The starting design is an 87-residue helical minibinder directed at the uncharacterized protein C9E9.15 of Schizosaccharomyces pombe.

Target sequence: MLVLFGQPENWHEQDFRAVDDRVRGGSSISHLTEEKDSDGKSRAKFWGTLDTKTLGGAGFCSQATNIKDRTWNLKEFKGIELDIAKSDSYKYTFIIKDCHQDWETSDEKSSLSYEYDFTPIYSKEDQVVSIPFSEFKPTYRGRPVEGAPELDVSKITQFSIMIRSFFNSQSGDYELVLNSIRAIPKNVPFTTHKMSNEKQRLFDDYEKEIAGGSWCICQ

Starting design: MSKKENEIISEEDELIKKVVEELIKQHLKKLEELAKQGKGEGLSKKDKEKWEDFLKNRDKMTIDEEIKSMIATTKLLFKKLEEVEKQ

The two are predicted to dock like this:
């Protein structure tokens, strides 16, 4: 596992910025704040208020990486792991942007976004969301796009996490606490259940005992 | 040539367009469904014409004009849905 953000390292609030609907008169607010767990380990709280009344049922707020000129080369990796310390049951979106030269040098000065929606279980215990890069859906200028190139994981320029209204289906105070965001190496099996790293180790040991080996793709 | 062809859209405006346009489509669908059930009258002729005019002219609008029109439309539709559901 490659650590992108968080444990065993510290989270740094300055690495993120708010991208909220307030720029067009919305009332949604996002924060990403560093806190310590009971063991003194760093974790990030993504929290705030999703409002849908001000924009007629619409709303979003998000925290995007804000590290000038930073890029990630994840060519040796196959996906993202979100290690969640605490969650409500709202639906969230994880977003990746790459730097596709042909799209950026066209007459349109926008980049592609690759999105994955997930609904963590309400919990005060750790859970894991594992996202293959192939599961991200491309969007361009806020619309789903067909014929987009595959996500270029060798030139990732931004990660972000978002909560949005999903057609006025959710609103209110939200909280998602992350231990870490990690890249999953190509030789590591994806988690088949939402569970903590400790619980995942126990599950992996059981799976090896049944299968008699390291083969995990047979599912 | 439309003004939009030469504009840079911000990340915030990309998200606003996506969220608001999807919601407009859902509001229109819900109002029609409720009208078929005898709940409310659906979208008025005036409002249908206004939405259709927007769709014809949106490529000639700046990003700012387009987003302002979309926000106004979804606020109108949301209010109509609240009135129907309150009955």
């Amino acid at each position: 596992m490659l650590v992108l953000f968080g444990q065993p390292e510290n989270w740094h609030e300055q690495d993120f910025r708010a991208v909220d609907d307030r720029v067009r008169g919305g009332s949604s607010i996002s924060h990403l704040t560093e806190e310590k767990d009971s063991d003194g380990k760093s974790r990030a709280k993504f929290w705030g208020t999703l409002d849908t009344k001000t924009l007629g049922g619409a709303g979003f707020c998000s925290q995007a990486t804000n590290i000038k000129d930073r890029t990630w080369n994840l060519k040796e990796f196959k996906g993202i792991e979100l290690d969640i310390a605490k969650s409500d049951s709202y639906k969230y979106t994880f977003i990746i942007k790459d730097c596709h030269q042909d799209w950026e040098t066209s007459d349109e000065k926008s980049s592609l976004s690759y999105e994955y929606d997930f609904t963590p279980i309400y919990s005060k215990e750790d859970q894991v969301v594992s996202i293959p890069f192939s599961e991200f859906k491309p969007t361009y200028r806020g619309r789903p796009v067909e014929g987009a190139p595959e996500l270029d994981v060798s030139k990732i320029t931004q990660f972000s996490i978002m909560i949005r209204s999903f057609f006025n289906s959710q609103s209110g105070d939200y909280e998602l606490v992350l231990n870490s965001i990690r890249a999953i190496p190509k030789n590591v099996p994806f988690t088949t259940h939402k569970m903590s790293n400790e619980k995942q180790r126990l599950f992996d040991d059981y799976e090896k005992e049944i299968a008699g080996g390291s083969w995990c793709i047979c599912q | 040539m439309s003004k939009k062809e030469n504009e840079i859209i911000s990340e915030e405006d990309e998200l606003i367009k996506k969220v608001v346009e999807e919601l407009i489509k859902q509001h229109l669908k819900k109002l029609e469904e409720l009208a078929k059930q005898g709940k409310g009258e659906g979208l008025s002729k005036k409002d249908k014409e206004k939405w259709e005019d927007f769709l014809k002219n949106r490529d000639k609008m700046t990003i700012d004009e387009e987003i302002k029109s979309m926000i106004a439309t979804t606020k109108l539709l949301f209010k109509k849905l609240e009135e129907v559901e309150k009955q």

All structures and binding effects described here are predicted by computation, not measured.

Binder helix 1 supplies most of the interface. Its L15, I16 and V19 gather around target F60, while its E11, D13 and K18 form salt bridges with target R17, R24 and E115, respectively. Farther along, it meets two target loops, the glycine-rich stretch from L55 to G59 and the loop carrying F167. Helix 3 rests against target R24 and the glycine-rich loop, and the binder's N-terminal loop passes target K109.

Each variant is built on the current lead and compared with it. Changes carry forward only when a variant becomes the lead.

## Variant 1: L23Q

Binder L23, in helix 1, lies against target G57, A58 and F167. Glutamine here is predicted to stabilize the complex greatly, and this variant becomes the current lead. Q23 keeps those neighbours and adds a hydrogen bond to the backbone of target N168. A flexible polar side chain probably suits the exposed loop backbone better than leucine does.

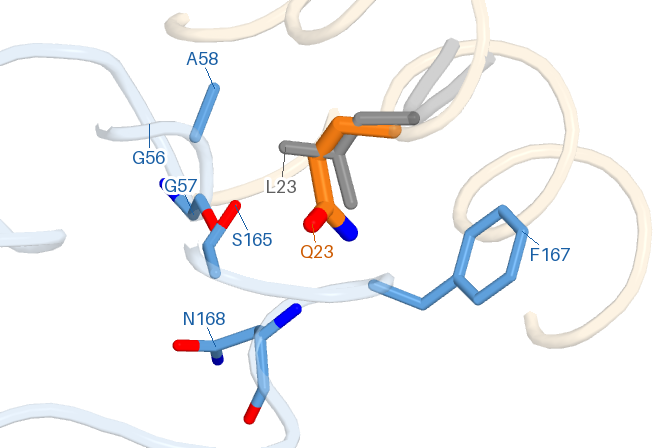
L23Q beside target G57, A58, F167 and N168, with the old side chain gray, the new one orange and target residues blue. Dashes in these pictures mark polar contacts in a single prediction; only those that persist from model to model count as bonds in the text.

## Variant 2: E5W

Binder E5, in the N-terminal loop, has no steady partner. With tryptophan, predicted stability is about the same. W5 lies against target W103, E108 and Y140 and makes a backbone hydrogen bond with E108. The cost of ordering a mobile loop may cancel these gains.

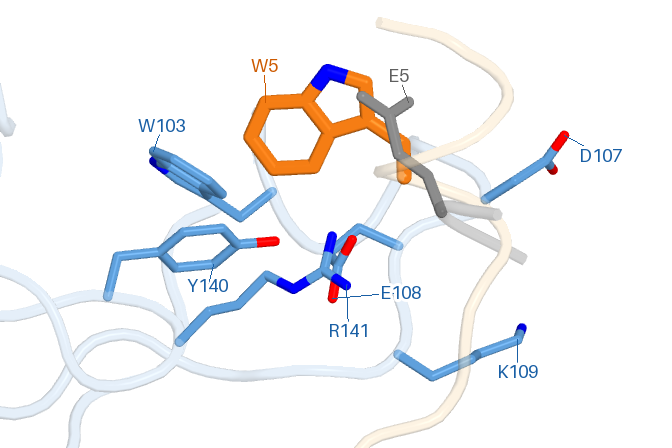
E5W with target W103, E108 and Y140.

## Variant 3: E5N/E11L

The unengaged binder E5 changes along with E11, a helix 1 residue that forms salt bridges with target R17 and K97 and touches target V19. The pair is predicted to leave stability essentially unchanged. N5 finds no lasting partner, and L11 keeps only the contact with target V19. The lost salt bridges may be worth little, as is common near solvent.

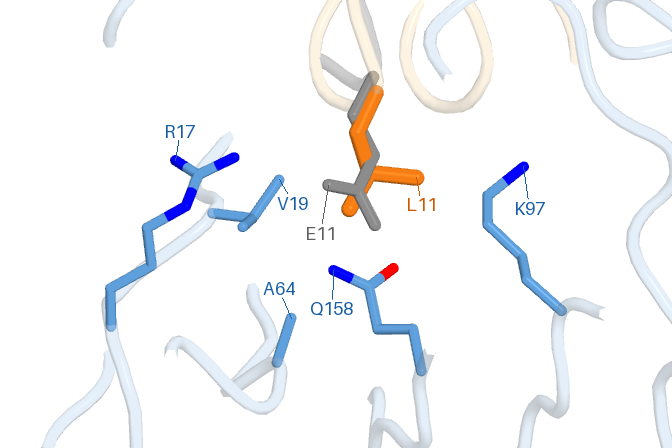
E11L with target R17, V19 and K97.

## Variant 4: D13E/V19Q

In helix 1, binder D13 pairs with target R24, and binder V19 nestles against target A58, G59 and F60. Together, the changes are predicted to destabilize the complex. E13 retains the salt bridge, whereas Q19 touches target F60 and R164 but leaves A58 and G59. Losing valine's compact hydrophobic fit is the likelier cause, although neither change is tested alone.

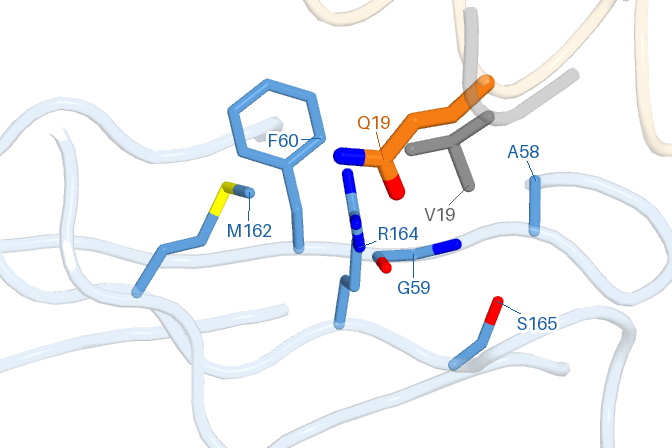
V19Q with target A58, G59, F60 and R164.

## Variant 5: E5N

Binder E5, free of steady contacts, now changes to asparagine by itself. The complex is predicted to be about as stable as before. N5 only grazes target D107, E108, K109 and R141. This suggests that E11L was also close to neutral in variant 3.

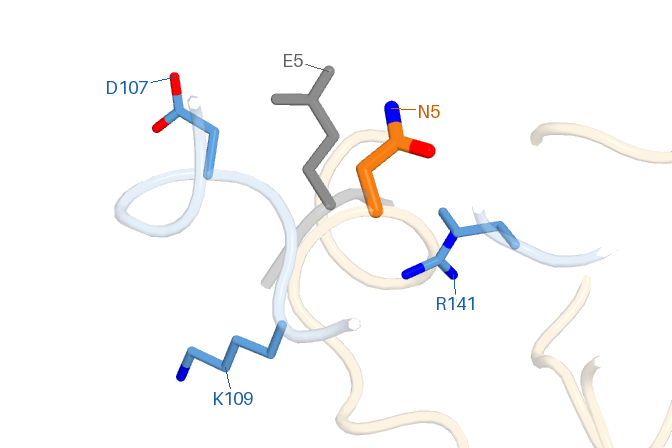
E5N with target D107, K109 and R141.

## Variant 6: N6D/I8D

In the binder's N-terminal loop, N6 brushes target D107 and K109, and I8 brushes K109. Two aspartates make no appreciable difference to predicted stability. Neither settles against the target, and the faint contacts they replace probably contributed little.

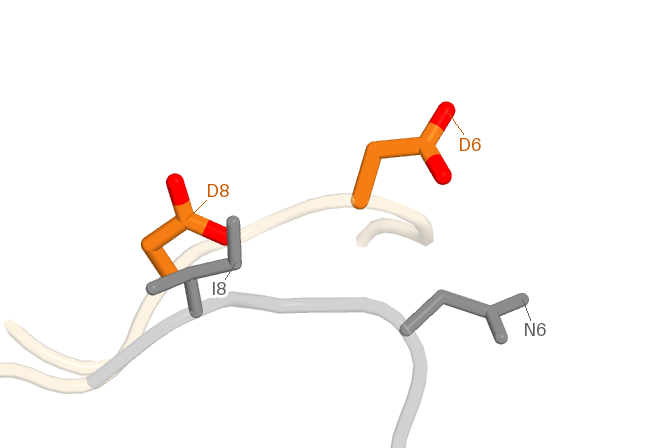
N6D/I8D, with the old binder laid onto the new pose and no target residue near enough to draw.

## Variant 7: Q23I/R58W

Binder Q23 sits between the two target loops, hydrogen bonded to target N168, while binder R58 in helix 2 lies near the similarly charged target R143. The combination is predicted neither to stabilize nor to destabilize the complex. I23 keeps the neighbours but loses the hydrogen bond, and W58 scarcely reaches R143. Relief of charge repulsion might offset the lost bond, but this pair cannot separate the effects.

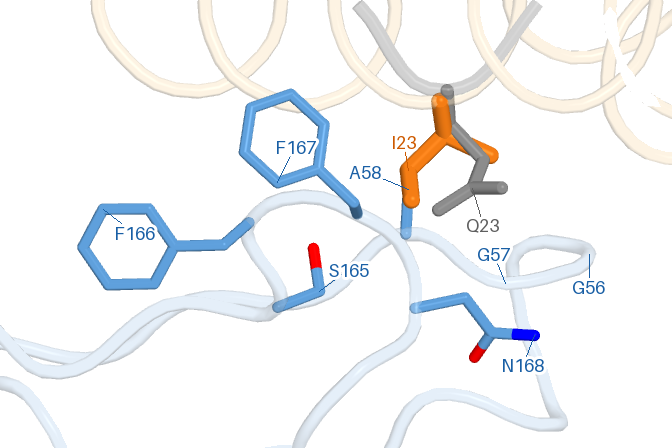
Q23I with target G57, A58, F167 and N168.

## Variant 8: I16Y/Q26V

Binder I16 contacts target R24 and F60, and binder Q26, farther along helix 1, contacts target F167. These changes are predicted to stabilize the complex slightly, and both join L23Q in the current lead. Y16 keeps the old contacts, reaches target D21 and V23, and hydrogen bonds to the backbones of D21 and R24. V26 stays against F167. Either tyrosine's added reach or a more hydrophobic neighbour for F167 could explain the gain.

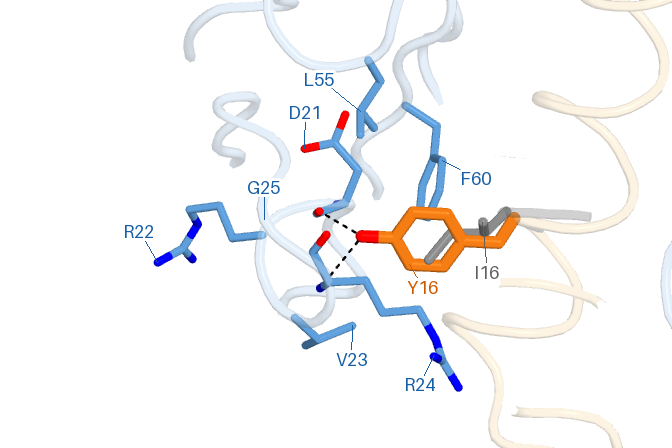
I16Y with target D21, V23, R24 and F60.

## Variant 9: E14N/Y16R

Binder E14, in helix 1, forms a salt bridge with target K97 and touches target R141, while binder Y16 spans target D21, V23, R24 and F60. Replacing both is predicted to destabilize the complex severely. The binder can no longer be placed reliably, so its new contacts cannot be interpreted. Arginine may be repelled by target R24, and losing the salt bridge may add to the damage.

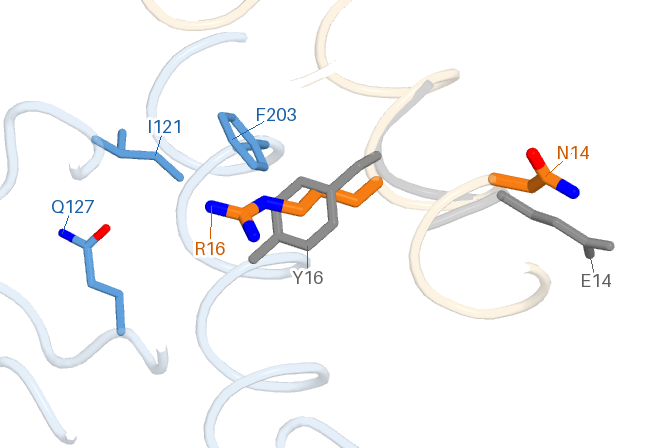
E14N/Y16R, with the old binder laid onto the new pose and target I121, Q127 and F203 drawn.

## Variant 10: Y16L/H27N

Both old helix 1 residues hydrogen bond to target backbone, binder Y16 at D21 and R24 and binder H27 at G56. Predicted stability holds roughly level. L16 gives up tyrosine's hydrogen bonds but still touches target R24 and F60, and N27 preserves the bond to G56. Hydrophobic contact may therefore be the main job of position 16.

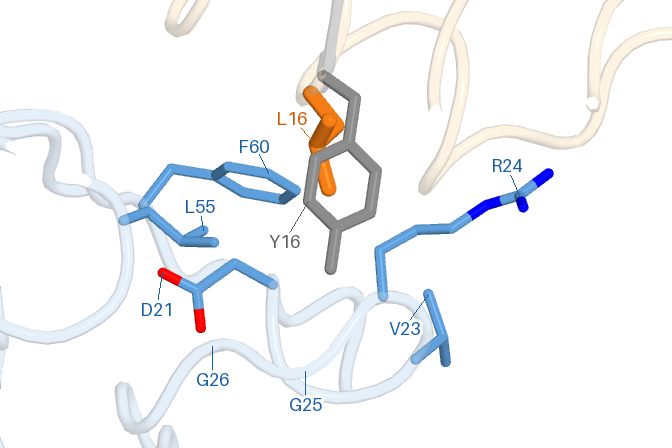
Y16L with target D21, R24 and F60.

## Variant 11: Q23I

Binder Q23, which touches target G57, A58 and F167 and bonds to the N168 backbone, now changes alone. Isoleucine is predicted to destabilize the complex. It touches all four target residues, but its side chain cannot make the hydrogen bond, a plausible reason for the loss. Variant 7 tolerated this change, though with R58W alongside and on a different lead, so context seems to matter.

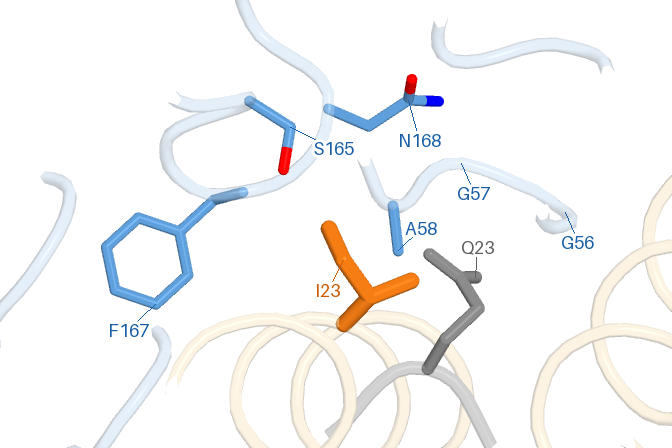
Q23I among target G57, A58, F167 and N168.

## Variant 12: Q23T/F78H

Binder Q23 bridges the two target loops, and binder F78, in helix 3, rests on target G56 and G57. The pair is predicted to stabilize the complex slightly and becomes the current lead, retaining Y16 and V26. T23 touches only target G57 and A58, and H78 only G56, so the bond to N168 is evidently dispensable here. The reduced contacts do not explain the gain, and neither change can take sole credit.

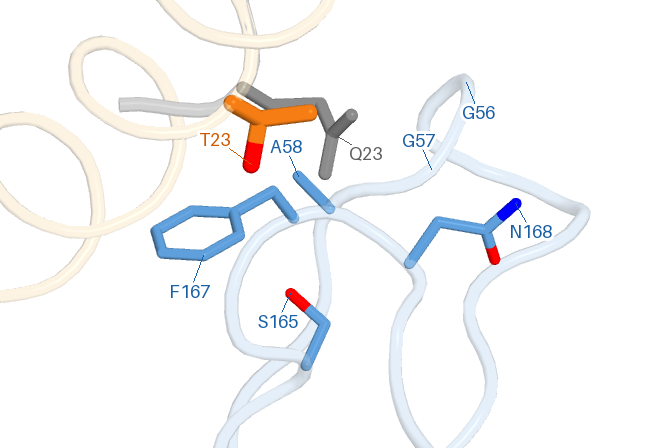
Q23T with target G57, A58, F167 and N168.

## Variant 13: E7H

Binder E7, in the N-terminal loop, makes only glancing contact with target E108. Histidine leaves predicted stability about where it was. H7 skims target K109 instead, apparently trading one marginal contact for another.

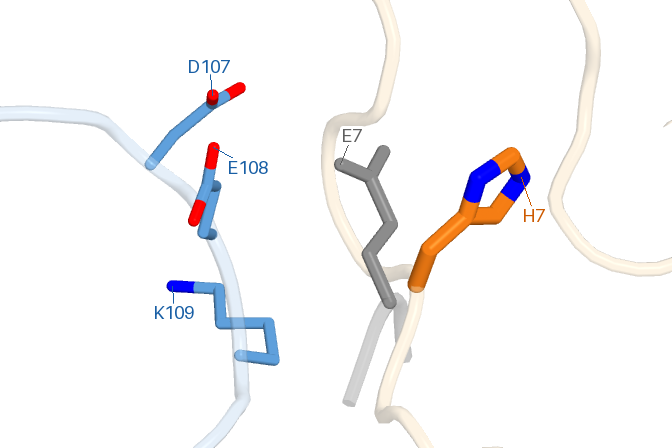
E7H with target D107, E108 and K109.

## Variant 14: Y16I/T23I

Binder Y16 bonds to the backbones of target D21 and R24, and binder T23 lies against target G57 and A58. With isoleucine at both positions, the complex is predicted to be similarly stable. I16 touches target D21, R24 and F60 without those bonds, while I23 extends to target S165, F167 and N168. Broader contact at one site may balance losses at the other, or both effects may be small.

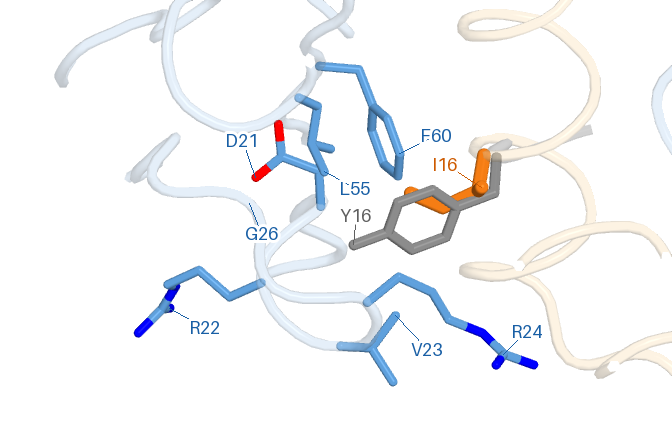
Y16I with target D21, V23, R24 and F60.

## Variant 15: E7R

Binder E7, at the fringe of target E108, has its charge reversed. No clear stabilization or destabilization is predicted. R7 forms a salt bridge with target D107 and a hydrogen bond to the S106 backbone. As with W5, contacts made from this loop seem to buy little.

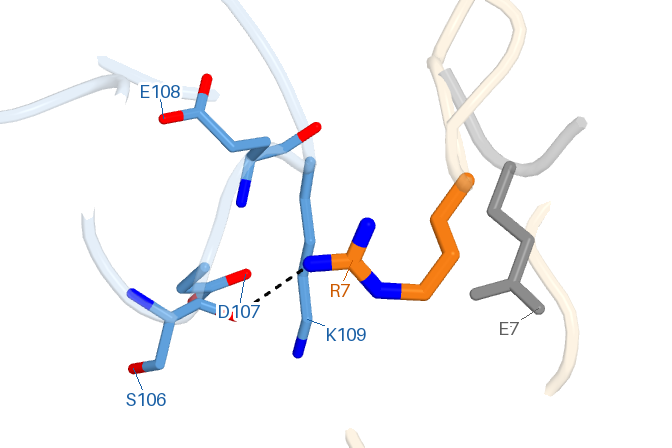
E7R with target S106, D107 and E108.

## Variant 16: K17L/H27I

In helix 1, binder K17 and H27 hydrogen bond to the backbones of target R141 and G56, respectively. The two hydrophobic replacements have little net effect on predicted stability. L17 leans on R141, and I27 meets target F167. Nonpolar contact may compensate for the lost bonds.

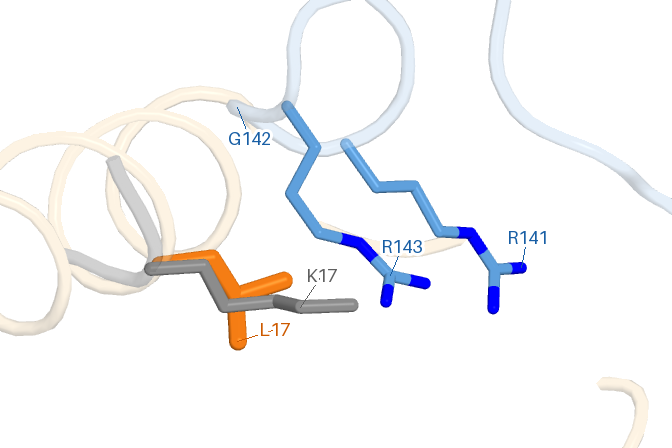
K17L with target R141, G142 and R143.

## Variant 17: I8E/V26E

In the current lead, binder I8 lies against target K109, and binder V26 against target F167. Glutamate at both sites is predicted to leave the complex about as stable. E8 just reaches target R141, while E26 maintains contact with F167, perhaps through its methylene groups. Position 26 does not appear to require a hydrophobic residue.

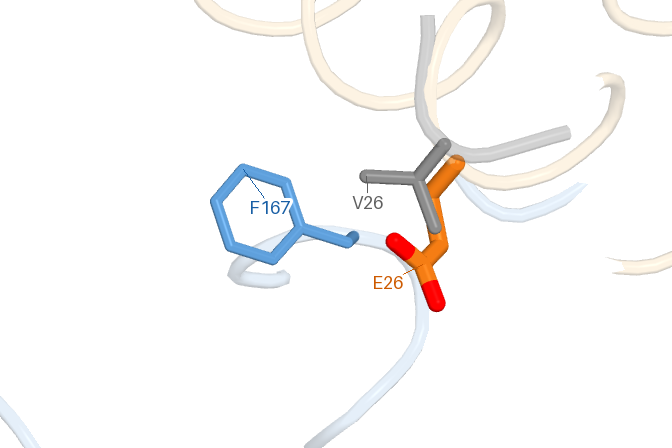
V26E beside target F167.

## Variant 18: T23H/H78N

Binder T23 and H78 both meet the target's glycine-rich loop, the former at G57 and A58 and the latter at G56. This pair is predicted to destabilize the complex greatly. H23 keeps threonine's neighbours and bonds to the G56 backbone, but N78 almost loses contact. The binder also shifts, separating its Y16 from target D21. A rigid ring at 23 may crowd the loop, or the smaller residue at 78 may support it poorly.

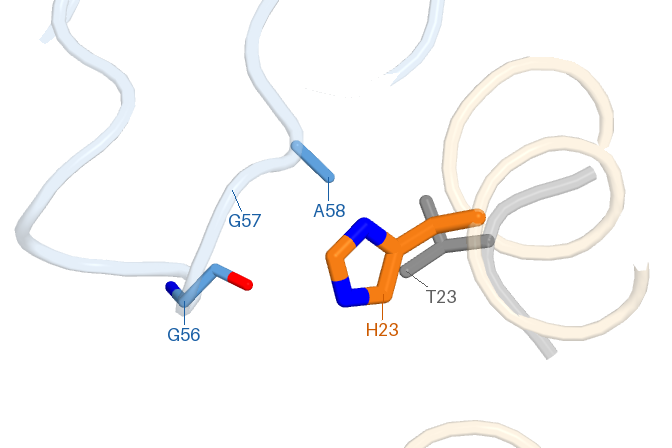
T23H with target G56, G57 and A58, the old binder laid onto the new pose.

## What the predictions favor

The best design is variant 12, which carries I16Y/L23T/Q26V/F78H relative to the start. Together these changes are predicted to stabilize the complex greatly, and the interface is modelled with confidence.

Final design: MSKKENEIISEEDELYKKVVEETIKVHLKKLEELAKQGKGEGLSKKDKEKWEDFLKNRDKMTIDEEIKSMIATTKLLHKKLEEVEKQ

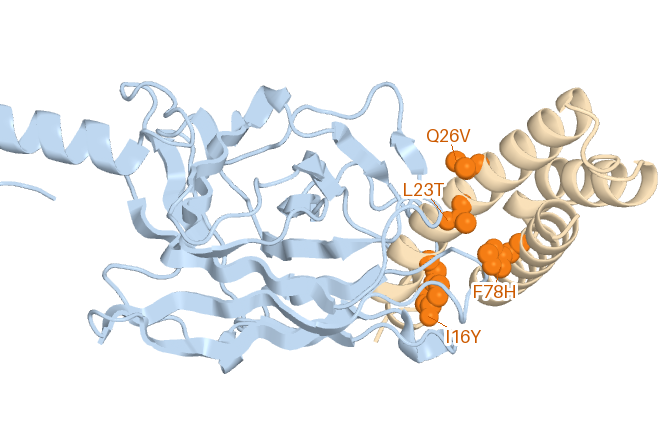
The final complex, with the target pale blue, the binder pale orange and the side chains that differ from the start as orange spheres.

The predictions favor a helix that covers target F60 with hydrophobic side chains at binder positions 15, 16 and 19. Tyrosine at 16 adds bonds to the target backbone, though leucine and isoleucine are tolerated in paired changes. Around this core, binder D13, E14, K18, E22 and D64 meet opposite charges, but their individual contributions are untested.

Binder position 23 gives the clearest single-change evidence: glutamine is favored over leucine and isoleucine. Threonine there, paired with histidine at 78, does slightly better still. Positions 11, 17, 26 and 27 appear permissive, and extra contacts from the N-terminal loop bring no clear predicted benefit.

The combinations to avoid are D13E/V19Q, E14N/Y16R and T23H/H78N. By inference, this target favors a binder that keeps polar amides and positive charge out of the patch over F60, and meets the glycine-rich loop with a small or flexible polar residue at 23, supported by a ring at 78.